# Fitting a minibinder to a helical WXG100 surface

The WXG100 family type VII secretion target from Pseudoclavibacter posed a problem of mixed chemistry. Its helices carried hydrophobic side chains among many acidic ones, so a binder had to cover oily surface while leaving charged groups either paired or in water.

Target sequence: MMQGGNPEDMERVKTVIETERGEVEQAMRALQAQVDSLIPDIWNGPDADAFVAEFNGDVVSRFEAVLQDMETAANELGRNAEEQRMTSAS

Starting minibinder: MSPEERERRRAERRRRFERSSAGEPPLSRRQRERLLRRYDEAEDAMDALIDILSDVVAETRDPIKREALEEIIDGMEEILELIERLIFGEAGR

Structure prediction before any mutation:
């Protein structure tokens, strides 16, 4: 766990992470809509069904884990910034 | 994607990670290592799907299908690039 550092910098990095996470989440939702729209009119058959199922299942789940770890990192930075402020104010 | 290709891509990402660690990235090393591990798994899975789509794009004669699949490939690559900016600092965009 990192000690020290500038609370303002920690909060800036937290904000960057939260912004980047939001952009990834928006891009994932847009991509999911595009993938879902393939069936049945643009691409159909067992190969298309398997692709869409693997994307929406396994691949989306793995990226959701990345987004969760980003959220955890941002929250930890916020707590560390608060702890640093309290230490400096005492 | 072959096991050898997956391992080569992971080795390349690991080397990039080590270079970026020297540059004071926005996250702690522990947090970045966790993200790298998760990202390696996610990118491998996404790259496998990009490979499938690329084959379909090369084989199809339907321009509407080709364009839709190419747009999806572009979106997949965009997501990978967005996450890379965070893991490797501001590198690579």
């Amino acid at each position: 766990m990192m000690q020290g550092g500038n609370p303002e910098d920690m909060e800036r990095v937290k904000t960057v992470i939260e912004t980047e996470r939001g952009e990834v989440e928006q891009a994932m939702r847009a991509l999911q809509a595009q993938v879902d729209s393939l069936i049945p009119d643009i691409w159909n058959g067992p190969d298309a069904d398997a692709f869409v199922a693997e994307f929406n299942g396994d691949v989306v789940s793995r990226f959701e884990a990345v987004l969760q770890d980003m959220e955890t990192a941002a929250n930890e930075l916020g707590r560390n910034a608060e702890e640093q402020r309290m230490t400096s104010a005492s | 994607m072959s096991p050898e290709e997956r391992e080569r891509r992971r080795a390349e990402r690991r080397r990039r990670f080590e270079r970026s660690s020297a540059g004071e990235p926005p996250l702690s090393r522990r947090q970045r290592e966790r993200l790298l591990r998760r990202y390696d798994e996610a990118e491998d899975a996404m790259d496998a799907l990009i490979d499938i789509l690329s084959d379909v794009v090369a084989e199809t004669r339907d321009p509407i299908k080709r364009e839709a699949l190419e747009e999806i490939i572009d979106g997949m690559e965009e997501i990978l690039e967005l996450i890379e900016r965070l893991i490797f600092g501001e590198a690579g965009r």

All structures and binding effects came from computer models, not measurements. Each round was compared with the reference, the best design up to that point. Residues belong to the binder unless marked as the target's.

## Round 1

Variant A45V/V56F/E71A/R85N had far lower predicted affinity than the starting reference. V45 sat more snugly against target V59 and R62, and F56 still met target W43. Neutral N85, however, lost the salt bridges to target E20 and E23, a plausible cost beside an acidic patch.

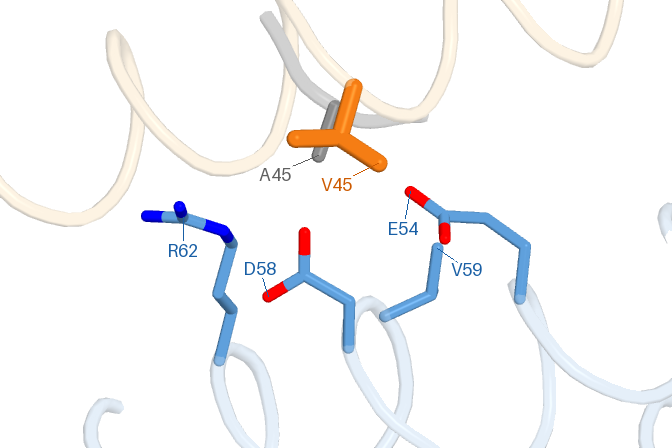
A45V near target V59 and R62, with the old side chain gray, the new one orange and target residues blue. Throughout, dashed lines are the polar contacts of just the one model drawn; a bond that most other predictions lack is treated as absent in the text.

## Round 2

Modelled binding after P26Q/L35K/M46F/L53M was greatly reduced. Flexible M46 had reached target F55, V59 and F63, whereas F46 met target M28 and V59, leaving both aromatic partners. K35 also lost contact with target D69. The rigid ring may have fitted poorly, though its effect was not isolated.

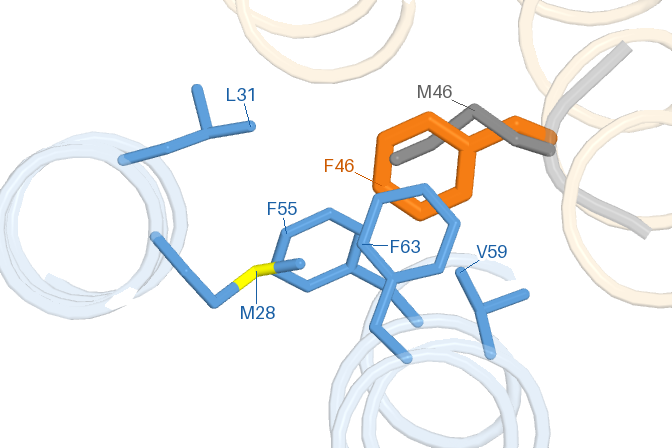
M46F among target M28, F55, V59 and F63.

## Round 3

E41D/L53A/E59D/G75K was probably a neutral change in predicted binding. The shorter D41 gave up a salt bridge to target R62, and A53 lost most of its contact with target W43 and F51. K75 lay against target L31, perhaps compensating through its long hydrocarbon stem. The reference was kept.

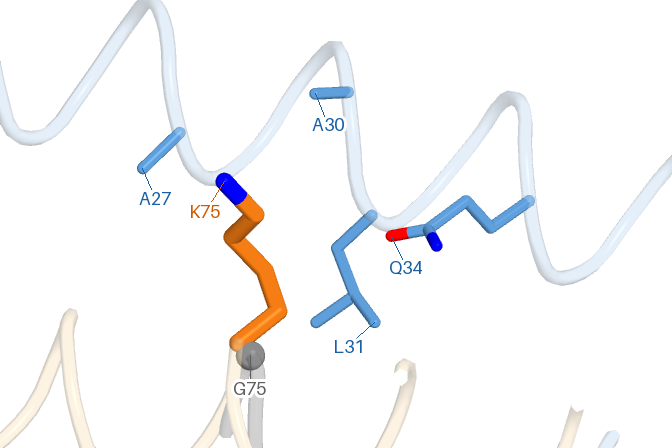
G75K near target A27, A30, L31 and Q34.

## Round 4

The prediction was that G23R/L27V/A42V/G75N left binding about unchanged, so it was not adopted. V42 retained target R62 and F63, suggesting room for a slightly larger nonpolar group. V27 traded target I17 for L77, and N75 hydrogen-bonded to target Q34, while Q31 lost its bond to target E76.

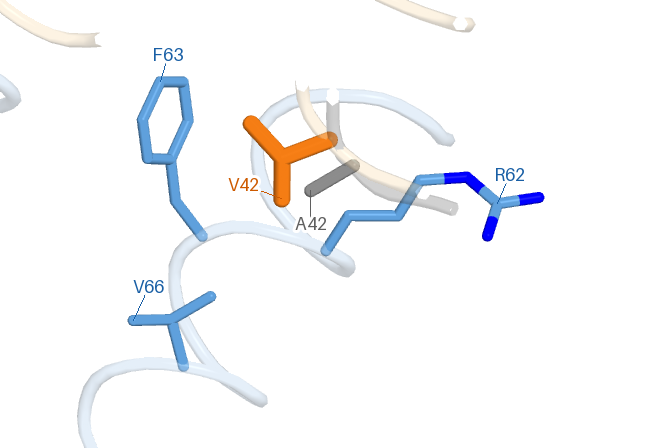
A42V beside target R62, F63 and V66.

## Round 5

Variant L49Y/L69E/E71Q/L86H fell far below the reference in computed affinity, and could not be placed reliably on the target. The three leucines had covered hydrophobic groups, including target F55, W43 and M70 respectively. More polar replacements plausibly disturbed several patches at once.

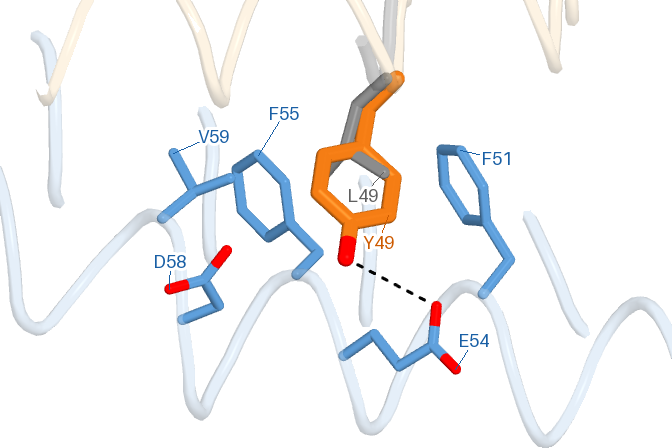
L49Y with target F51, E54, F55 and V59.

## Round 6

Predicted binding after P26N/E43V/L82V/L86W dropped sharply. The smaller V82 kept target V24 but lost E23, while W86 exchanged target I17 for E20. N26 only grazed target V13, where proline had rested. Thinner hydrophobic coverage at this end may explain the drop.

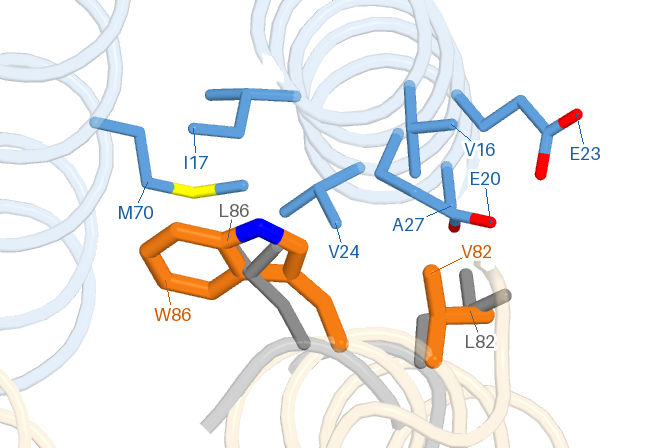
L86W and L82V near target I17, E20, V24 and M70.

## Round 7

L27A/A42R/L69A/L82Y probably made a much worse binder, according to the model, and its placement was uncertain. The alanines removed side chains that had covered target I17, L38 and W43. Arginine at 42 may also have crowded and repelled target R62.

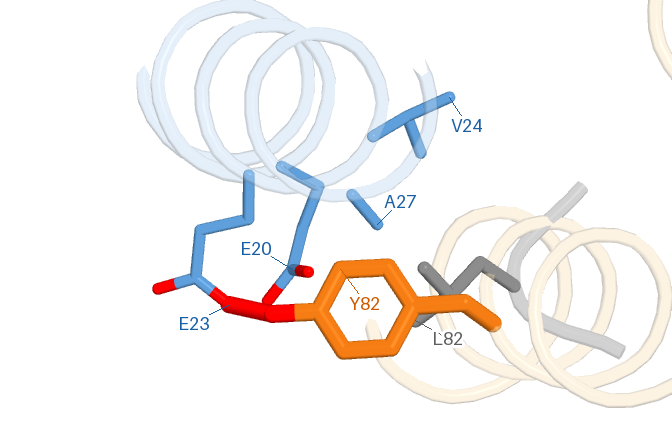
L82Y with target E20, E23, V24 and A27.

## Round 8

L35F/R38F/A42K/K65E was expected to weaken binding greatly. No dependable bound arrangement emerged, leaving only the old contacts as a guide. Phenylalanine could not reproduce the salt bridge from R38 to target D69, and position 42 again carried a positive charge where alanine had met target R62.

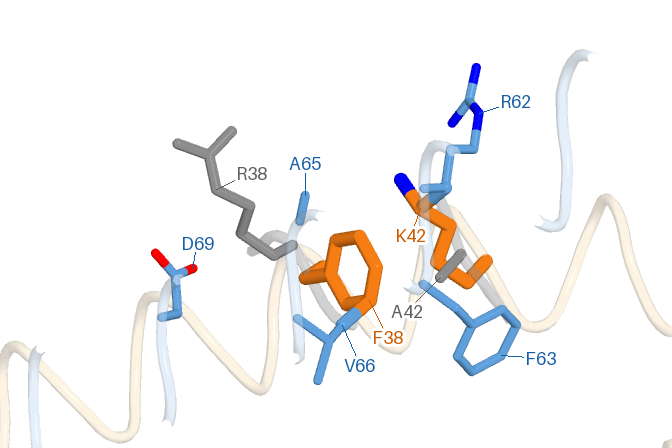
A42K and R38F with target R62, F63 and D69.

## Round 9

Variant R38K/E41L/M46I/M76L showed much lower modelled affinity. K38 preserved the salt bridge to target D69, but L41 could form none with target R62. I46 lost target F55 and V59, and L76 lost target F51. Branched side chains apparently lacked methionine's reach, despite being hydrophobic too.

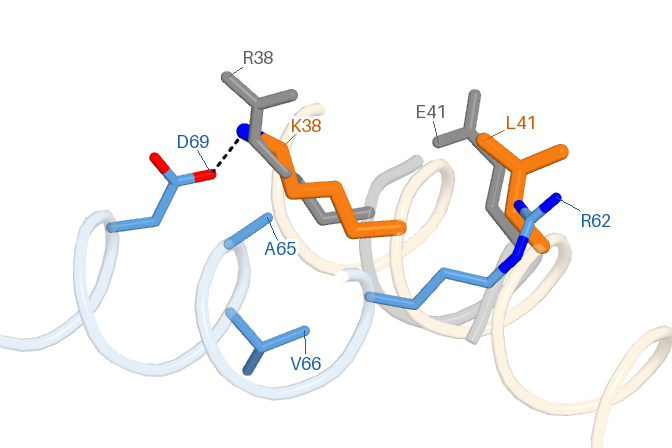
R38K and E41L beside target R62, A65 and D69.

## Round 10

Computed binding after L35R/R38V/E41R/E71Q was reduced. V38 touched target A65 and V66 but gave up the salt bridge to target D69. R35 met that aspartate without restoring the bridge, and lost target M70. R41 brought like charge near target R62, so poorer charge pairing was a possible cause.

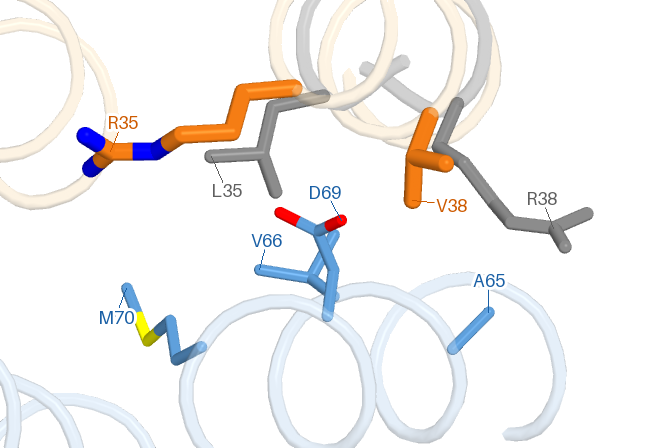
R38V and L35R near target A65, V66, D69 and M70.

## Round 11

Q31Y/K65M/I72L/L82H was, by prediction, probably a far weaker binder. Y31 exchanged a hydrogen bond to target E76 for hydrophobic contacts, L72 left target Q34 and L38 for F51, and H82 hydrogen-bonded to target E23. Packing lost elsewhere, at target R62 and D69, may have outweighed these new contacts.

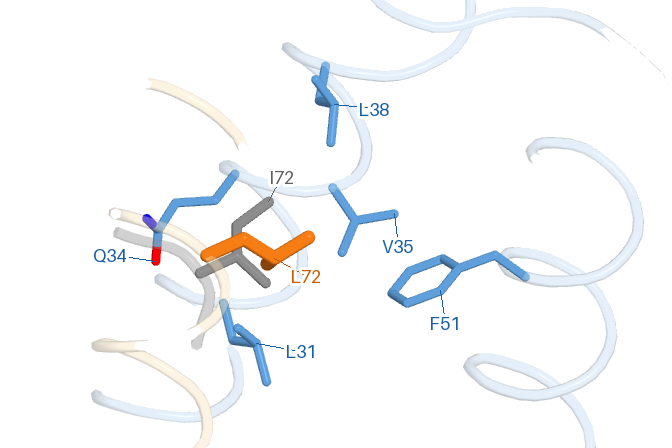
I72L among target L31, Q34, V35, L38 and F51.

## Round 12

The model suggested that K65M/L69H/E71F/R85K weakened binding severely, with no trustworthy placement. K65 and L69 had both rested against target W43. This was the third L69 replacement to accompany an uncertain complex, hinting that leucine mattered there, although other substitutions always came with it.

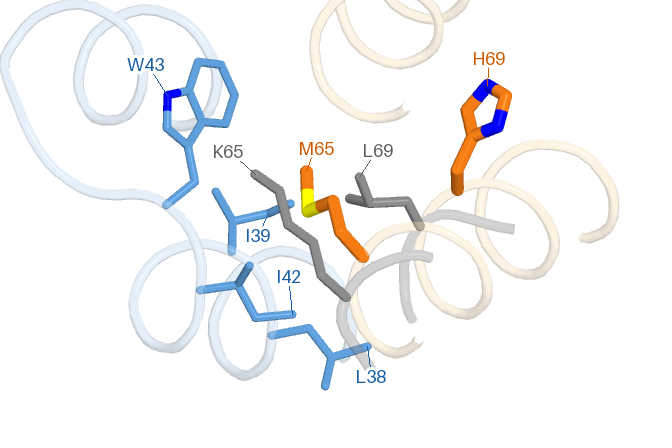
K65M and L69H with target L38, I42 and W43.

## Round 13

Variant L53Q/M76F/I79F/L80M had far lower expected affinity. Q53 lost target W43, F76 abandoned target L31, F51 and F55 for F63, and F79 left target A27 and L31. M80 made no lasting contact. Two added rings may have been too bulky for the middle of the interface.

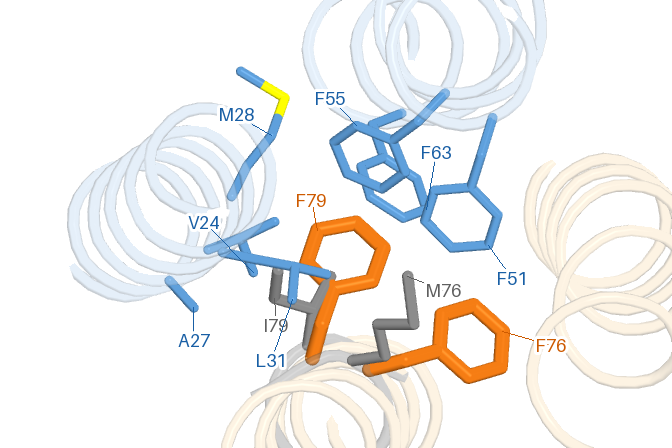
I79F and M76F among target M28, L31, F55 and F63.

## Round 14

Predicted binding after E24W/P26W/I52H/I72R improved, and this variant became the reference. H52 hydrogen-bonded to target D47 and leaned on target F51, which isoleucine had only brushed. R72 hydrogen-bonded to target S37 while lying against target L38 and I42. W26 kept target V13, and W24 had no stable partner.

The binder also shifted, bringing M46 onto target L31 and L53 onto target L38. Side chains that combine packing with hydrogen bonding may have suited this position of the binder, but no single substitution could be credited.

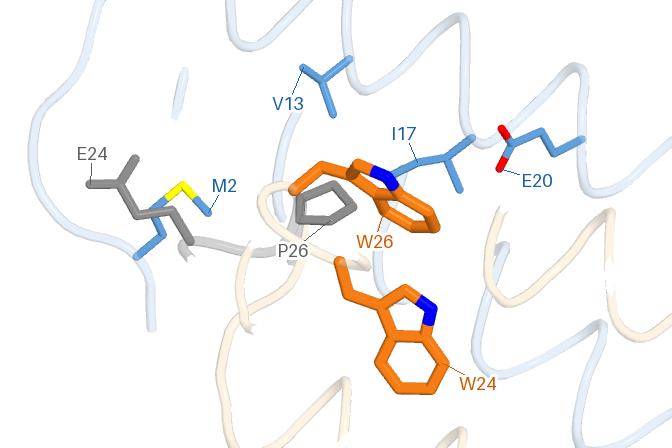
P26W and E24W near target M2, V13, I17 and E20.

## Round 15

A45I/L49S/R72L/L82F probably bound far worse than the new reference, as modelled. S49 hydrogen-bonded to target E54 but surrendered leucine's packing against target F51, F55 and V59. L72 lost the bond to target S37. Closer contacts from I45 and F82 apparently could not make up the difference.

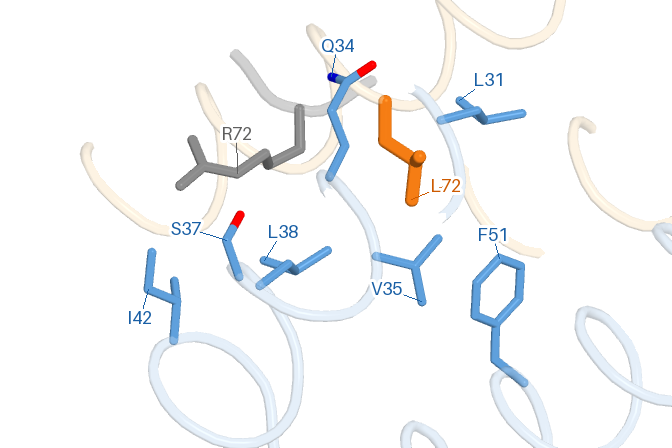
R72L among target L31, V35, S37, L38 and I42.

## Round 16

Q31Y/L49I/R72S/L86Y was predicted to leave binding roughly unchanged, and the reference stayed. I49 retained target F51, E54 and V59, while S72 found a different hydrogen bond, to target Q34. Y31 met target D69 and A73, and Y86 met target I17 and M70. Keeping 49 aliphatic and 72 polar may have preserved what mattered.

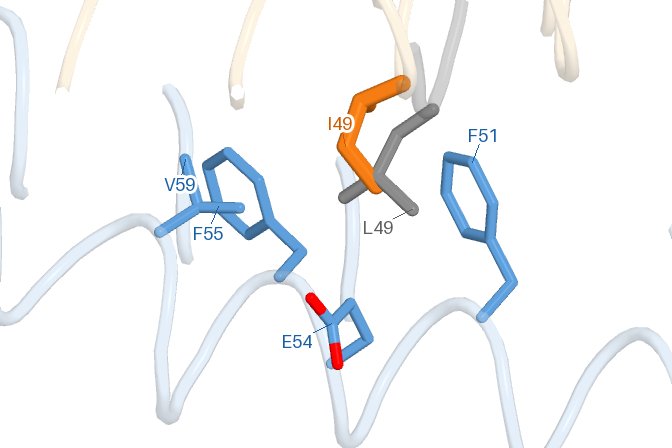
L49I beside target F51, E54, F55 and V59.

## Round 17

Variant W26K/R38Y/L49M/I87Y had lower computed affinity. M49 kept leucine's partners, K26 added target D9, and Y87 traded target V24 for V66. Y38 lost the salt bridge to target D69, and H52 no longer bonded to target D47. Losing the bridge may have contributed, as in round 10.

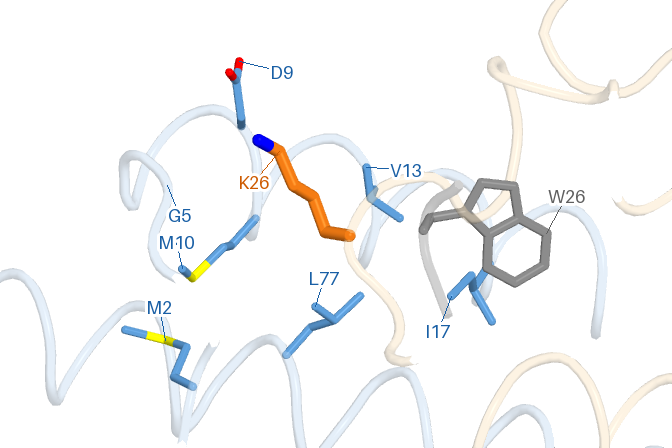
W26K near target D9, M10 and V13.

## Round 18

Modelled binding after E43L/A45S/E59Q/L80K fell steeply. S45 gained a hydrogen bond to target D58, while positions 43 and 59 still lacked stable contacts. K80 lost target F63, and M46 slipped from target F55 and V59 onto F63. A charge at 80 plausibly unsettled this hydrophobic cluster.

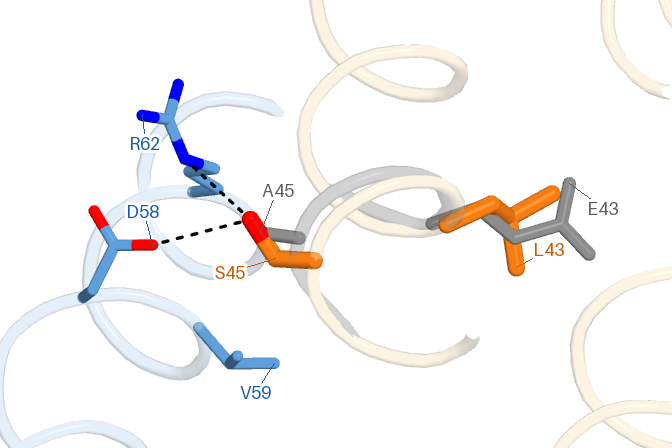
A45S and E43L with target D58, V59 and R62.

## Round 19

G23R/W26H/E41A/E90D was probably a better binder by prediction, and became the reference. R23 formed a salt bridge with target E20, and H26 left target V13 to hydrogen-bond with target D9 and touch target M10. Between them, W24 settled onto target V16 and E20, and P25 onto target V13. A41 and D90 made little or no contact.

G23R had found no partner in round 4, so its contribution may have depended on the altered loop or the binder's shift.

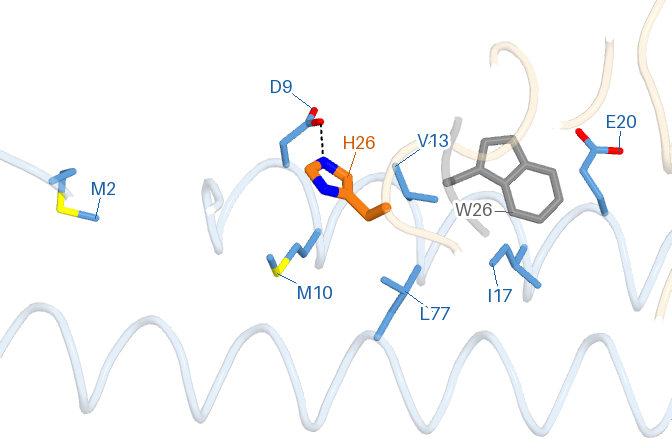
W26H near target D9, M10 and V13.

## What this target wants

The best design came from round 19, with far better predicted binding than the start. It carried G23R/E24W/P26H/E41A/I52H/I72R/E90D.

Final sequence: MSPEERERRRAERRRRFERSSARWPHLSRRQRERLLRRYDAAEDAMDALIDHLSDVVAETRDPIKREALEERIDGMEEILELIERLIFGDAGR

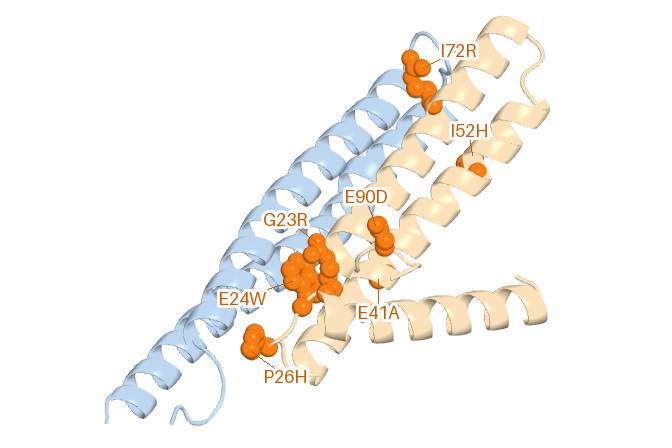
The final complex, with the target pale blue, the binder pale orange and side chains that differ from the start as orange spheres.

Because substitutions always came in groups, preferences at single positions remain inferences. The predictions favored a center of flexible or aliphatic hydrophobic side chains: M46, L49, M76, I79 and L80 together covered target L31, F51, F55, V59 and F63. They also favored a small nonpolar residue at 42, leucine retained at 69 and 82, and a positive charge at 38 facing target D69.

Around that center, they favored side chains able both to pack and to make polar contacts: R23 at target E20, H26 at target D9 and R72 at target S37. W24 and H52 added ring packing against target V16 and F51 respectively. The starting salt bridge from E41 appeared dispensable.

The predictions argued against aromatic rings at 46, 76 and 79, positive charge at 42 or 80, and polar replacements at 49 or 69. A new hydrogen bond did not rescue designs such as those of rounds 15 and 18, which gave up central hydrophobic packing.